# Substitutions in a minibinder against an Arcobacter protein

The target was an organic solvent tolerance-like N-terminal domain-containing protein from an unclassified Arcobacter. Its site consisted mainly of β-strands, with adjoining loops and a short helical stretch.

Target sequence: MMKYLISLLIITALFSQAKETPKNQLIIDAEQFEAHDNKGLSIFTGNVKMTRVKDKLDSDILEVYMTPLKKGASKQKRVVLKYIAIGNVSFEIFTKGKHYKGRGEKVIYKPTILEYEIIGKGSIKELTEDKTLIGDRIILNQTTGESKVSGNKNKPVRFIMQIESK

The starting 88-residue minibinder: SEDEISEEEREEAEKLIEEAEKEIEENPDADENKILQEYVKKLQEVAEKYESKYAAYYIFRLFFNLGRGGTVTLTGKRYRLVIPLELQ

Predicted complex (target, then binder):
Amino acid sequence: MMKYLISLLIITALFSQAKETPKNQLIIDAEQFEAHDNKGLSIFTGNVKMTRVKDKLDSDILEVYMTPLKKGASKQKRVVLKYIAIGNVSFEIFTKGKHYKGRGEKVIYKPTILEYEIIGKGSIKELTEDKTLIGDRIILNQTTGESKVSGNKNKPVRFIMQIESK
Amino acid sequence: SEDEISEEEREEAEKLIEEAEKEIEENPDADENKILQEYVKKLQEVAEKYESKYAAYYIFRLFFNLGRGGTVTLTGKRYRLVIPLELQ
């Protein structure tokens, strides 16, 4: 099997997508980069900023987990399995006509199911209707816009909304 | 804009990645990790020549395509990586 043909297609696709920066490309900026290729792991450290269109996330550390590369494989589809943001995490996302801002100590994003999990002193605010959810563990589904809270029984969930006055 | 890769820088980086692929394929008895680390150096030099933040991106692409088991650390500057849609 000719590896050159497969490799050329992969290289060309990656460069072509870098030229089309404003679309659904995810841009990660940081002060340190580590690549651990046989683990499928990239680690960004230091004032990390991650952006996609209007969506933003800031953190101290960002881990990117990709499908591990198998030795000897000439063809292998690789995708990002999850992103893990750690330390002073804040984010802003737009989905289903809604505008969310959130924070936590750790945020896990799984792009295959479009799900955010906020862990540790989590809060998320929906800015259109001024609703706030506070909890130790919050799950937000980007496709539906639904939020769920799960956590331990010693840390109560708080839901804050404005009560319309008439 | 200041965040775009210039045509000249992109062409130099692409050529280096293609050369690395060729060198590995044409030298099946060679130490592939040694070849990859020499091209990591060359790609860092391209980014430095153009005062570019894309060294991490070039190394990501090198390892993504050739993936022979390696570790690289970049520090001392601010770095940018672009993850395309089909990987997300």
């Amino acid at each position: 099997m000719m590896k050159y043909l497969i490799s050329l297609l992969i290289i060309t696709a990656l460069f072509s997508q870098a030229k089309e920066t404003p679309k659904n490309q995810l841009i990660i900026d940081a002060e340190q980069f580590e690549a651990h290729d046989n683990k499928g792991l990239s680690i960004f450290t230091g004032n990390v900023k991650m952006t996609r269109v209007k969506d933003k996330l800031d953190s101290d550390i960002l881990e990117v987990y990709m499908t591990p590369l198998k030795k000897g494989a000439s063809k292998q589809k690789r995708v990002v399995l999850k992103y893990i943001a750690i330390g002073n995490v804040s984010f802003e996302i737009f989905t289903k006509g809604k505008h969310y801002k959130g924070r936590g100590e750790k945020v896990i994003y799984k792009p295959t199911i479009l799900e955010y999990e906020i862990i540790g002193k989590g809060s998320i605010k929906e800015l259109t209707e001024d609703k706030t959810l506070i909890g130790d563990r919050i799950i937000l589904n980007q496709t539906t816009g639904e939020s769920k809270v799960s956590g331990n029984k010693n840390k109560p969930v708080r839901f804050i909304m404005q009560i319309e006055s008439k | 804009s200041e965040d775009e890769i210039s045509e000249e820088e992109r062409e130099e980086a692409e050529k280096l990645i293609e050369e690395a692929e060729k060198e590995i394929e044409e030298n099946p008895d060679a130490d592939e990790n040694k070849i990859l680390q020499e091209y990591v150096k060359k790609l860092q030099e391209v980014a430095e020549k153009y005062e570019s933040k894309y060294a991490a991106y070039y190394i990501f692409r090198l390892f993504f395509n050739l993936g022979r088991g390696g570790t690289v650390t970049l520090t001392g500057k601010r770095y940018r990586l672009v993850i395309p849609l089909e990987l997300q």

The binder laid two short strands along target residues 26–35 and rested its third helix against nearby side chains. All structures and binding effects here, however plausible, were computed rather than measured.

Each trial was compared with the template, the best design so far. Residues belong to the binder unless marked as the target's.

## Trial 1: V72→L

V72, in the first strand, shared a backbone hydrogen bond with target A35. With leucine, predicted binding was much weaker, and no reliable binding mode emerged. Valine's β-branched side chain favors strands, so leucine may have supported the pairing less well.

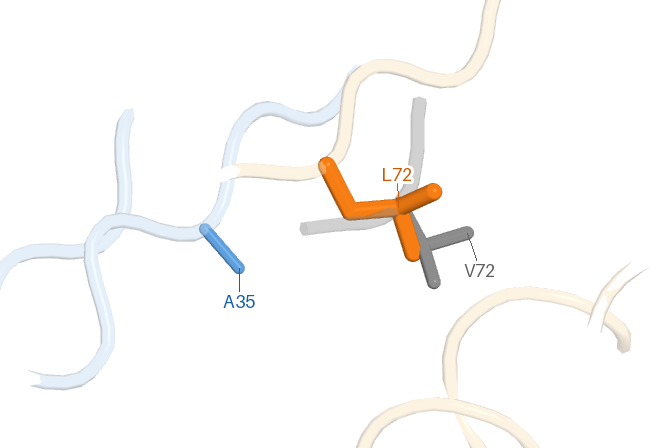
V72→L beside target A35, with the old side chain gray, the new one orange and target residues blue. In every panel, a dashed line is a polar contact in that particular model; the description keeps to bonds found in a majority of the models.

## Trial 2: L74→Q and Y79→G

First-strand L74 paired with and packed against target F33, while second-strand Y79 paired with target A30 and touched target E31. The calculation strongly disfavored the substitutions and left the docking uncertain. Lost hydrophobic packing, glycine's flexibility or both could have been responsible.

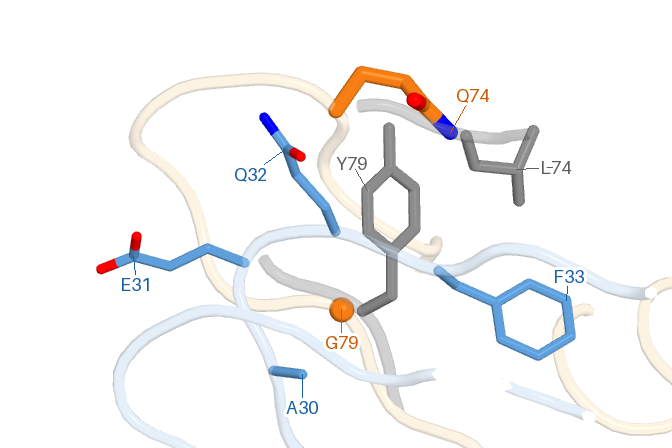
L74→Q and Y79→G with target A30, E31, Q32 and F33.

## Trial 3: I17→V

I17, in the first helix, had no lasting contact with the target. Shortening it was computed to be unfavorable. V17 also made none, although L85 gained a contact with target Q25. The contacts did not explain the decline.

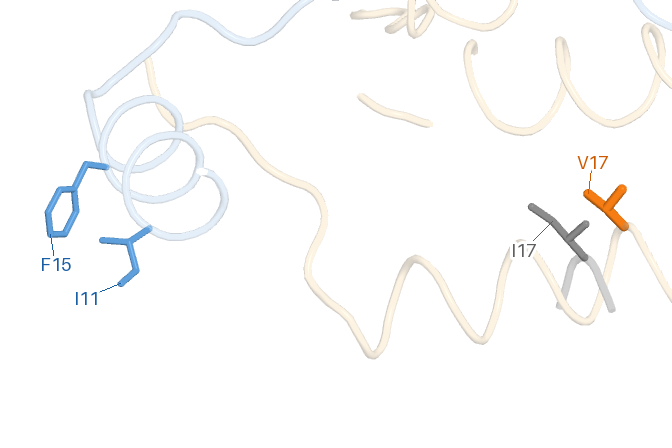
I17→V with target I11 and F15.

## Trial 4: L74→I and Y79→V

Two β-branched residues replaced the side chains that had rested on target F33 and E31. Predicted binding was far weaker, with no dependable placement of the binder. A preference for strands was apparently insufficient, and side-chain shape may have mattered at one or both positions.

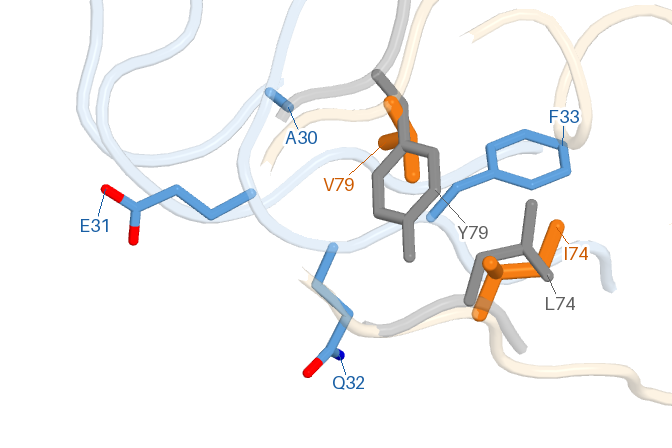
L74→I and Y79→V with target A30, E31, Q32 and F33.

## Trial 5: Y79→H and E86→T

Y79 lay against target E31, whereas E86, in the tail, had no regular partner. This pair was disfavored by the calculation, and the interface was unresolved. Histidine's smaller, more polar ring might have packed less well, but its effect could not be separated from threonine's.

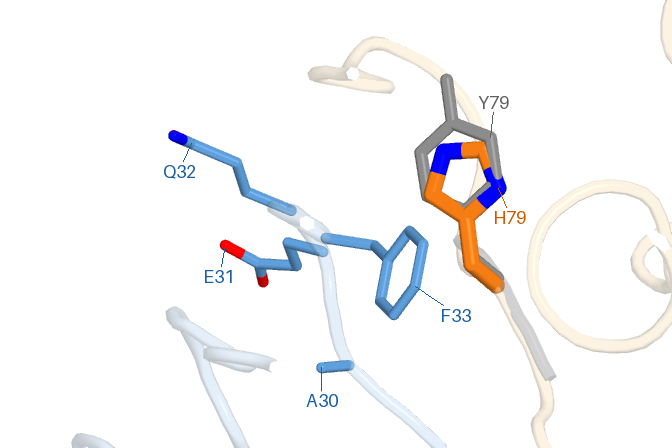
Y79→H with target A30, E31, Q32 and F33.

## Trial 6: Y58→R and G70→Y

Y58, in the third helix, made no consistent target contact, while loop residue G70 shared a backbone hydrogen bond with target D37. The combination was computed to be very unfavorable and gave no trustworthy complex. The loop may have needed glycine's flexibility, or arginine may have disturbed the fold.

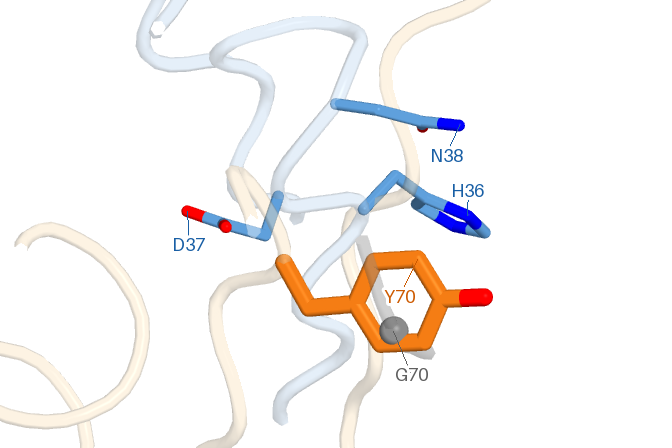
G70→Y laid onto the template's pose, with target H36, D37 and N38.

## Trial 7: R80→N

From the second strand, R80 lay across target I27 and D29, forming a salt bridge with the latter. Asparagine made predicted binding much weaker. Its contacts could not be assigned, but a short, neutral side chain probably sacrificed both the charge pairing and the packing.

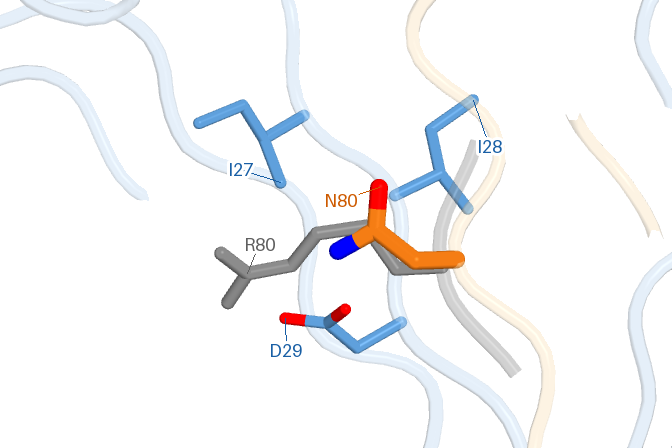
R80→N laid onto the template's pose, with target I27, I28 and D29.

## Trial 8: E25→K and G69→S

E25, in the first helix, had no stable target contact, and loop residue G69 only grazed target D37 and N38. The calculation heavily disfavored the pair, finding no convincing bound arrangement. Serine may have restricted the turn, though the charge reversal could also have contributed.

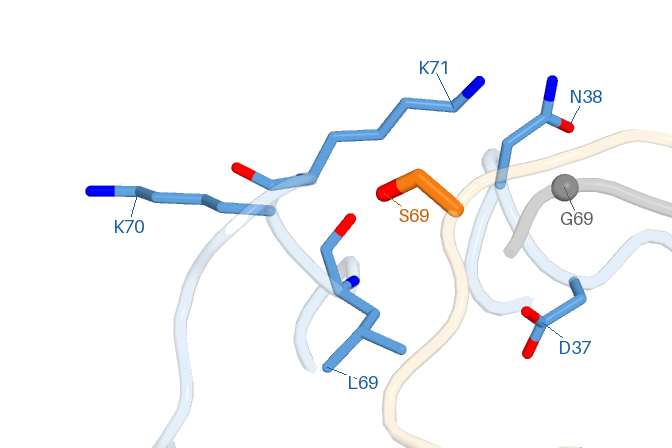
G69→S laid onto the template's pose, with target D37, N38 and L69.

## Trial 9: I83→F

I83, in the second strand, paired with the backbone of target L26 and nestled against target L26 and Y83. Predicted binding was weaker with phenylalanine, and the binder's position became uncertain. This hydrophobic patch perhaps fitted a branched side chain better than a bulky ring.

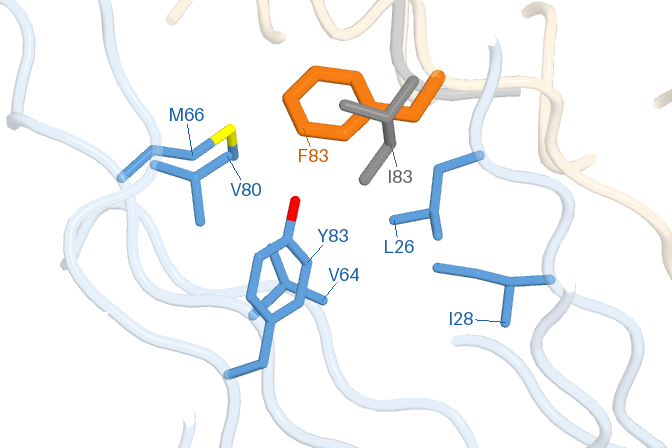
I83→F with target residues including L26, I28 and Y83.

## Trial 10: E21→R and F60→I

First-helix E21 lacked a regular target partner, while third-helix F60 pressed against target M66. Together, the substitutions were computed to be highly unfavorable. No reliable interface remained. Aromatic rings pack well against methionine, so losing this one was a plausible cause, though the trial did not isolate it.

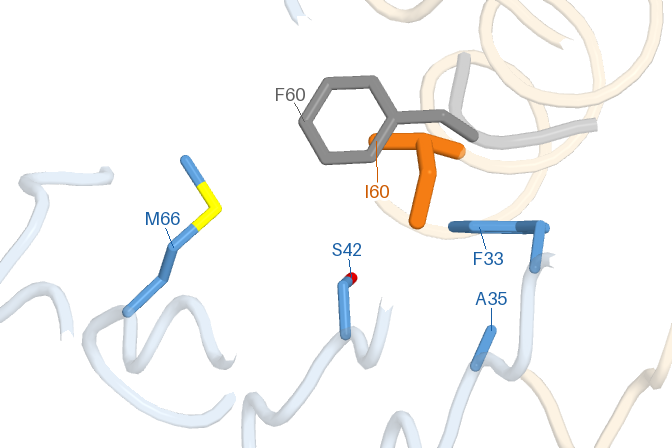
F60→I with target F33, A35, S42 and M66.

## Trial 11: Y57→E and L87→Q

Y57, in the third helix, made no persistent target contact, and tail residue L87 shared a backbone hydrogen bond with target V80. Predicted binding weakened, with no clear docking geometry. Both replacements were more polar, and either might have cost packing within the binder.

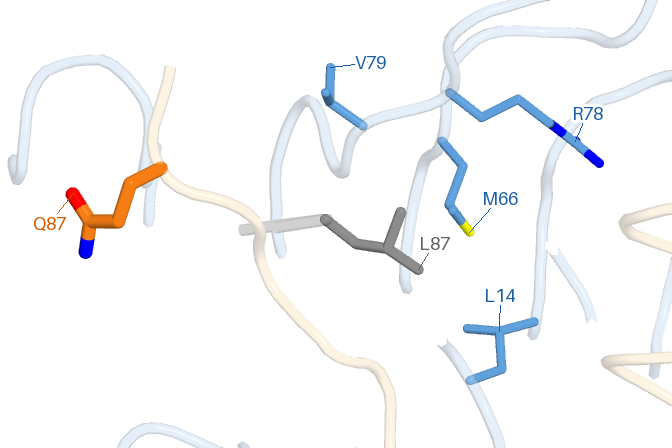
L87→Q laid onto the template's pose, with target L14, M66, R78 and V79.

## Trial 12: K77→R

K77, in the loop between the strands, only brushed target A30 and E31. Arginine was favored by the calculation and entered the template. R77 touched the same residues just as lightly, but L81 gained packing against target I28. The benefit may have been indirect, through better seating of the second strand.

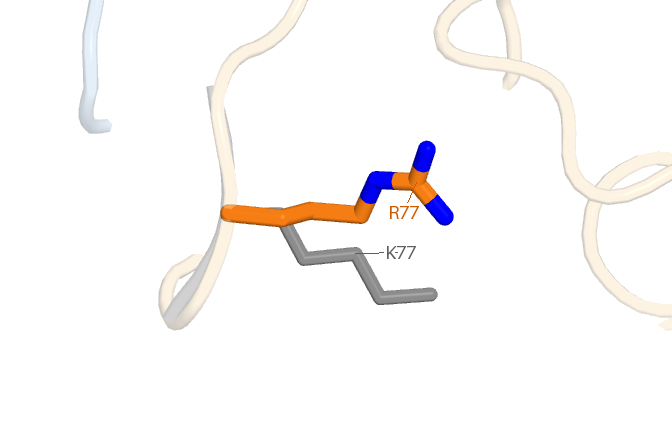
K77→R, with no target residue close enough to be drawn.

## Trial 13: L66→M and L87→V

L66, in the third helix, scarcely reached target L69, while L87 made its backbone bond to target V80. Predicted binding was far weaker, and the complex was poorly defined. Both positions stayed hydrophobic, and their former contacts offered no clear explanation.

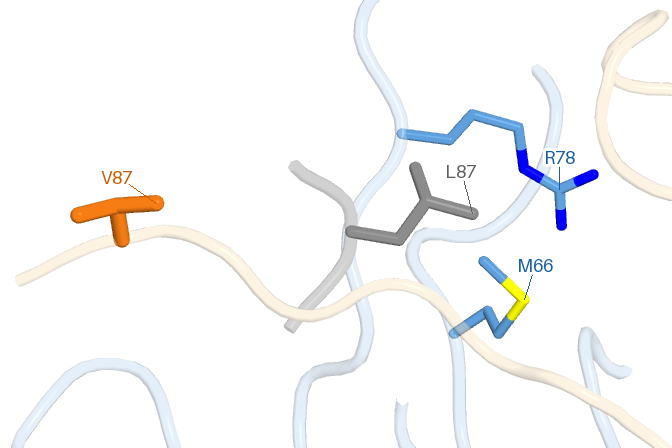
L87→V laid onto the template's pose, with target M66 and R78.

## Trial 14: F60→I

The ring resting on target M66 was now replaced on its own. The calculation strongly disfavored isoleucine and could not place the binder reliably. This suggested that F60's aromatic packing mattered, and that its loss could have sufficed to explain trial 10.

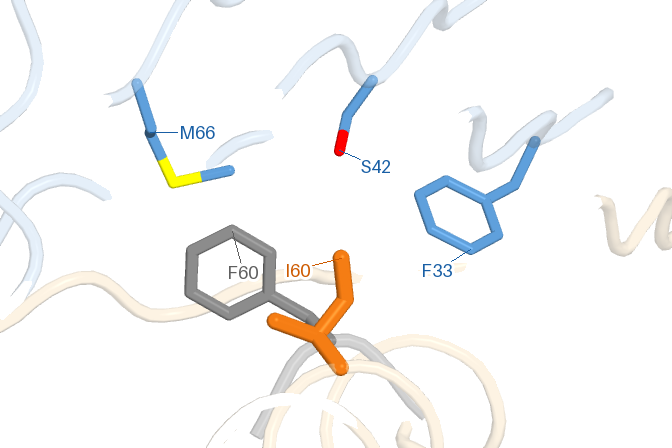
F60→I with target F33, S42 and M66.

## Trial 15: N65→Y and L85→E

N65, in the third helix, had no sustained target contact, and tail residue L85 leaned on target N24. The pair was computed to be favorable, and both joined the template.

E85 kept that packing, adding a hydrogen bond to target N24 and a salt bridge to target R52. Glutamate's carboxylate likely suited this polar, positively charged spot better than leucine. Y65 found no regular target partner, but an indirect contribution remained possible.

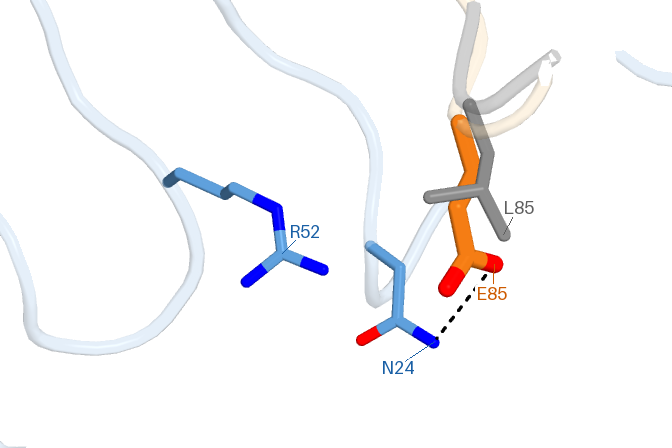
L85→E with target N24 and R52.

## Trial 16: V72→L and V82→F

V72 paired with target A35, and second-strand V82 touched target Q25. Enlarging both left predicted binding much weaker and the docking unresolved. Given trial 1, V72→L may have been enough to cause this, so the effect of V82→F remained unknown.

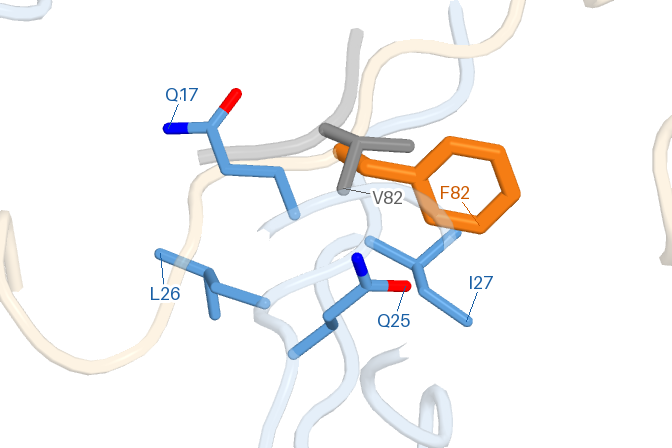
V82→F with target Q17, Q25, L26 and I27.

## Trial 17: N33→D and R68→F

N33, in the second helix, had no lasting target contact, while the backbone of loop residue R68 hydrogen-bonded to target D37. Predicted binding was much stronger, and both substitutions were kept.

F68 retained that bond, packed against target D37 and added a backbone hydrogen bond with target N38, while G70 lost its bond to target D37. The loop may have settled into a closer fit. D33 made no consistent target contact, but its share of the gain was not isolated.

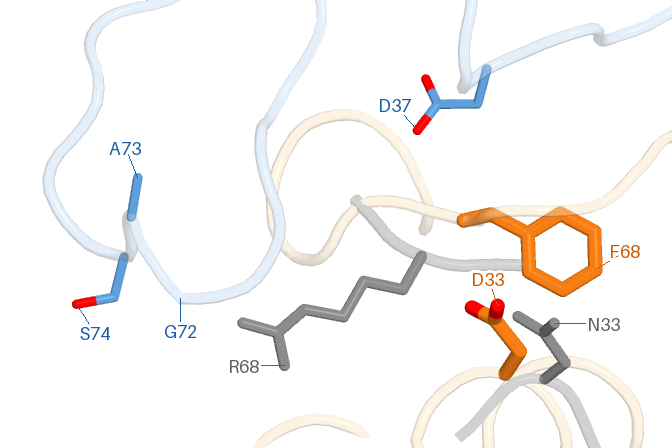
R68→F and N33→D with target D37, G72, A73 and S74.

## The design with N33→D, N65→Y, R68→F, K77→R and L85→E

The best design carried these five substitutions, and its predicted binding was far stronger than the starting binder's, with a confidently modelled interface.

Final sequence: SEDEISEEEREEAEKLIEEAEKEIEENPDADEDKILQEYVKKLQEVAEKYESKYAAYYIFRLFFYLGFGGTVTLTGRRYRLVIPEELQ

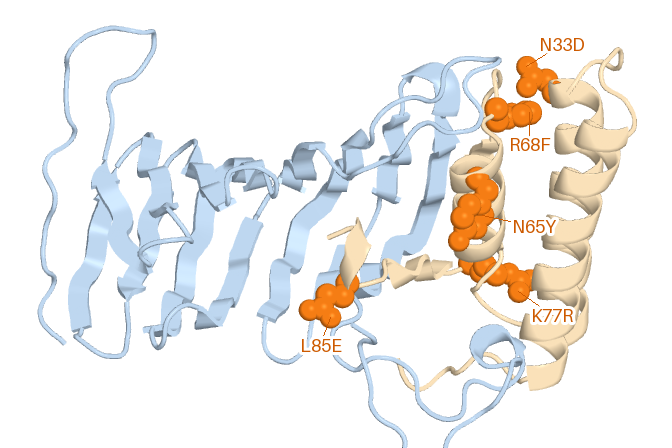
The final complex, with the target pale blue, the binder pale orange and side chains that differ from the start as orange spheres.

## What this target wants from a binder

The predictions favored backbone pairing from binder positions 72, 74, 79, 81 and 83 to the target's strand edge. Single substitutions supported β-branched V72 and I83, a long, positive R80 beside target D29, and aromatic F60 against target M66. L74 and L81 supplied hydrophobic packing on target F33 and F44, respectively.

Around that core, the calculation preferred arginine at 77 and, each within a paired substitution, glutamate at 85 near target R52 and phenylalanine at 68 near target D37.

The predictions argued against leucine at 72, phenylalanine at 83, asparagine at 80, isoleucine at 60 and even valine at 17, which had no lasting target contact. Replacing G69, G70, L74, Y79 or L87 was also disfavored, although those changes were tested only in pairs.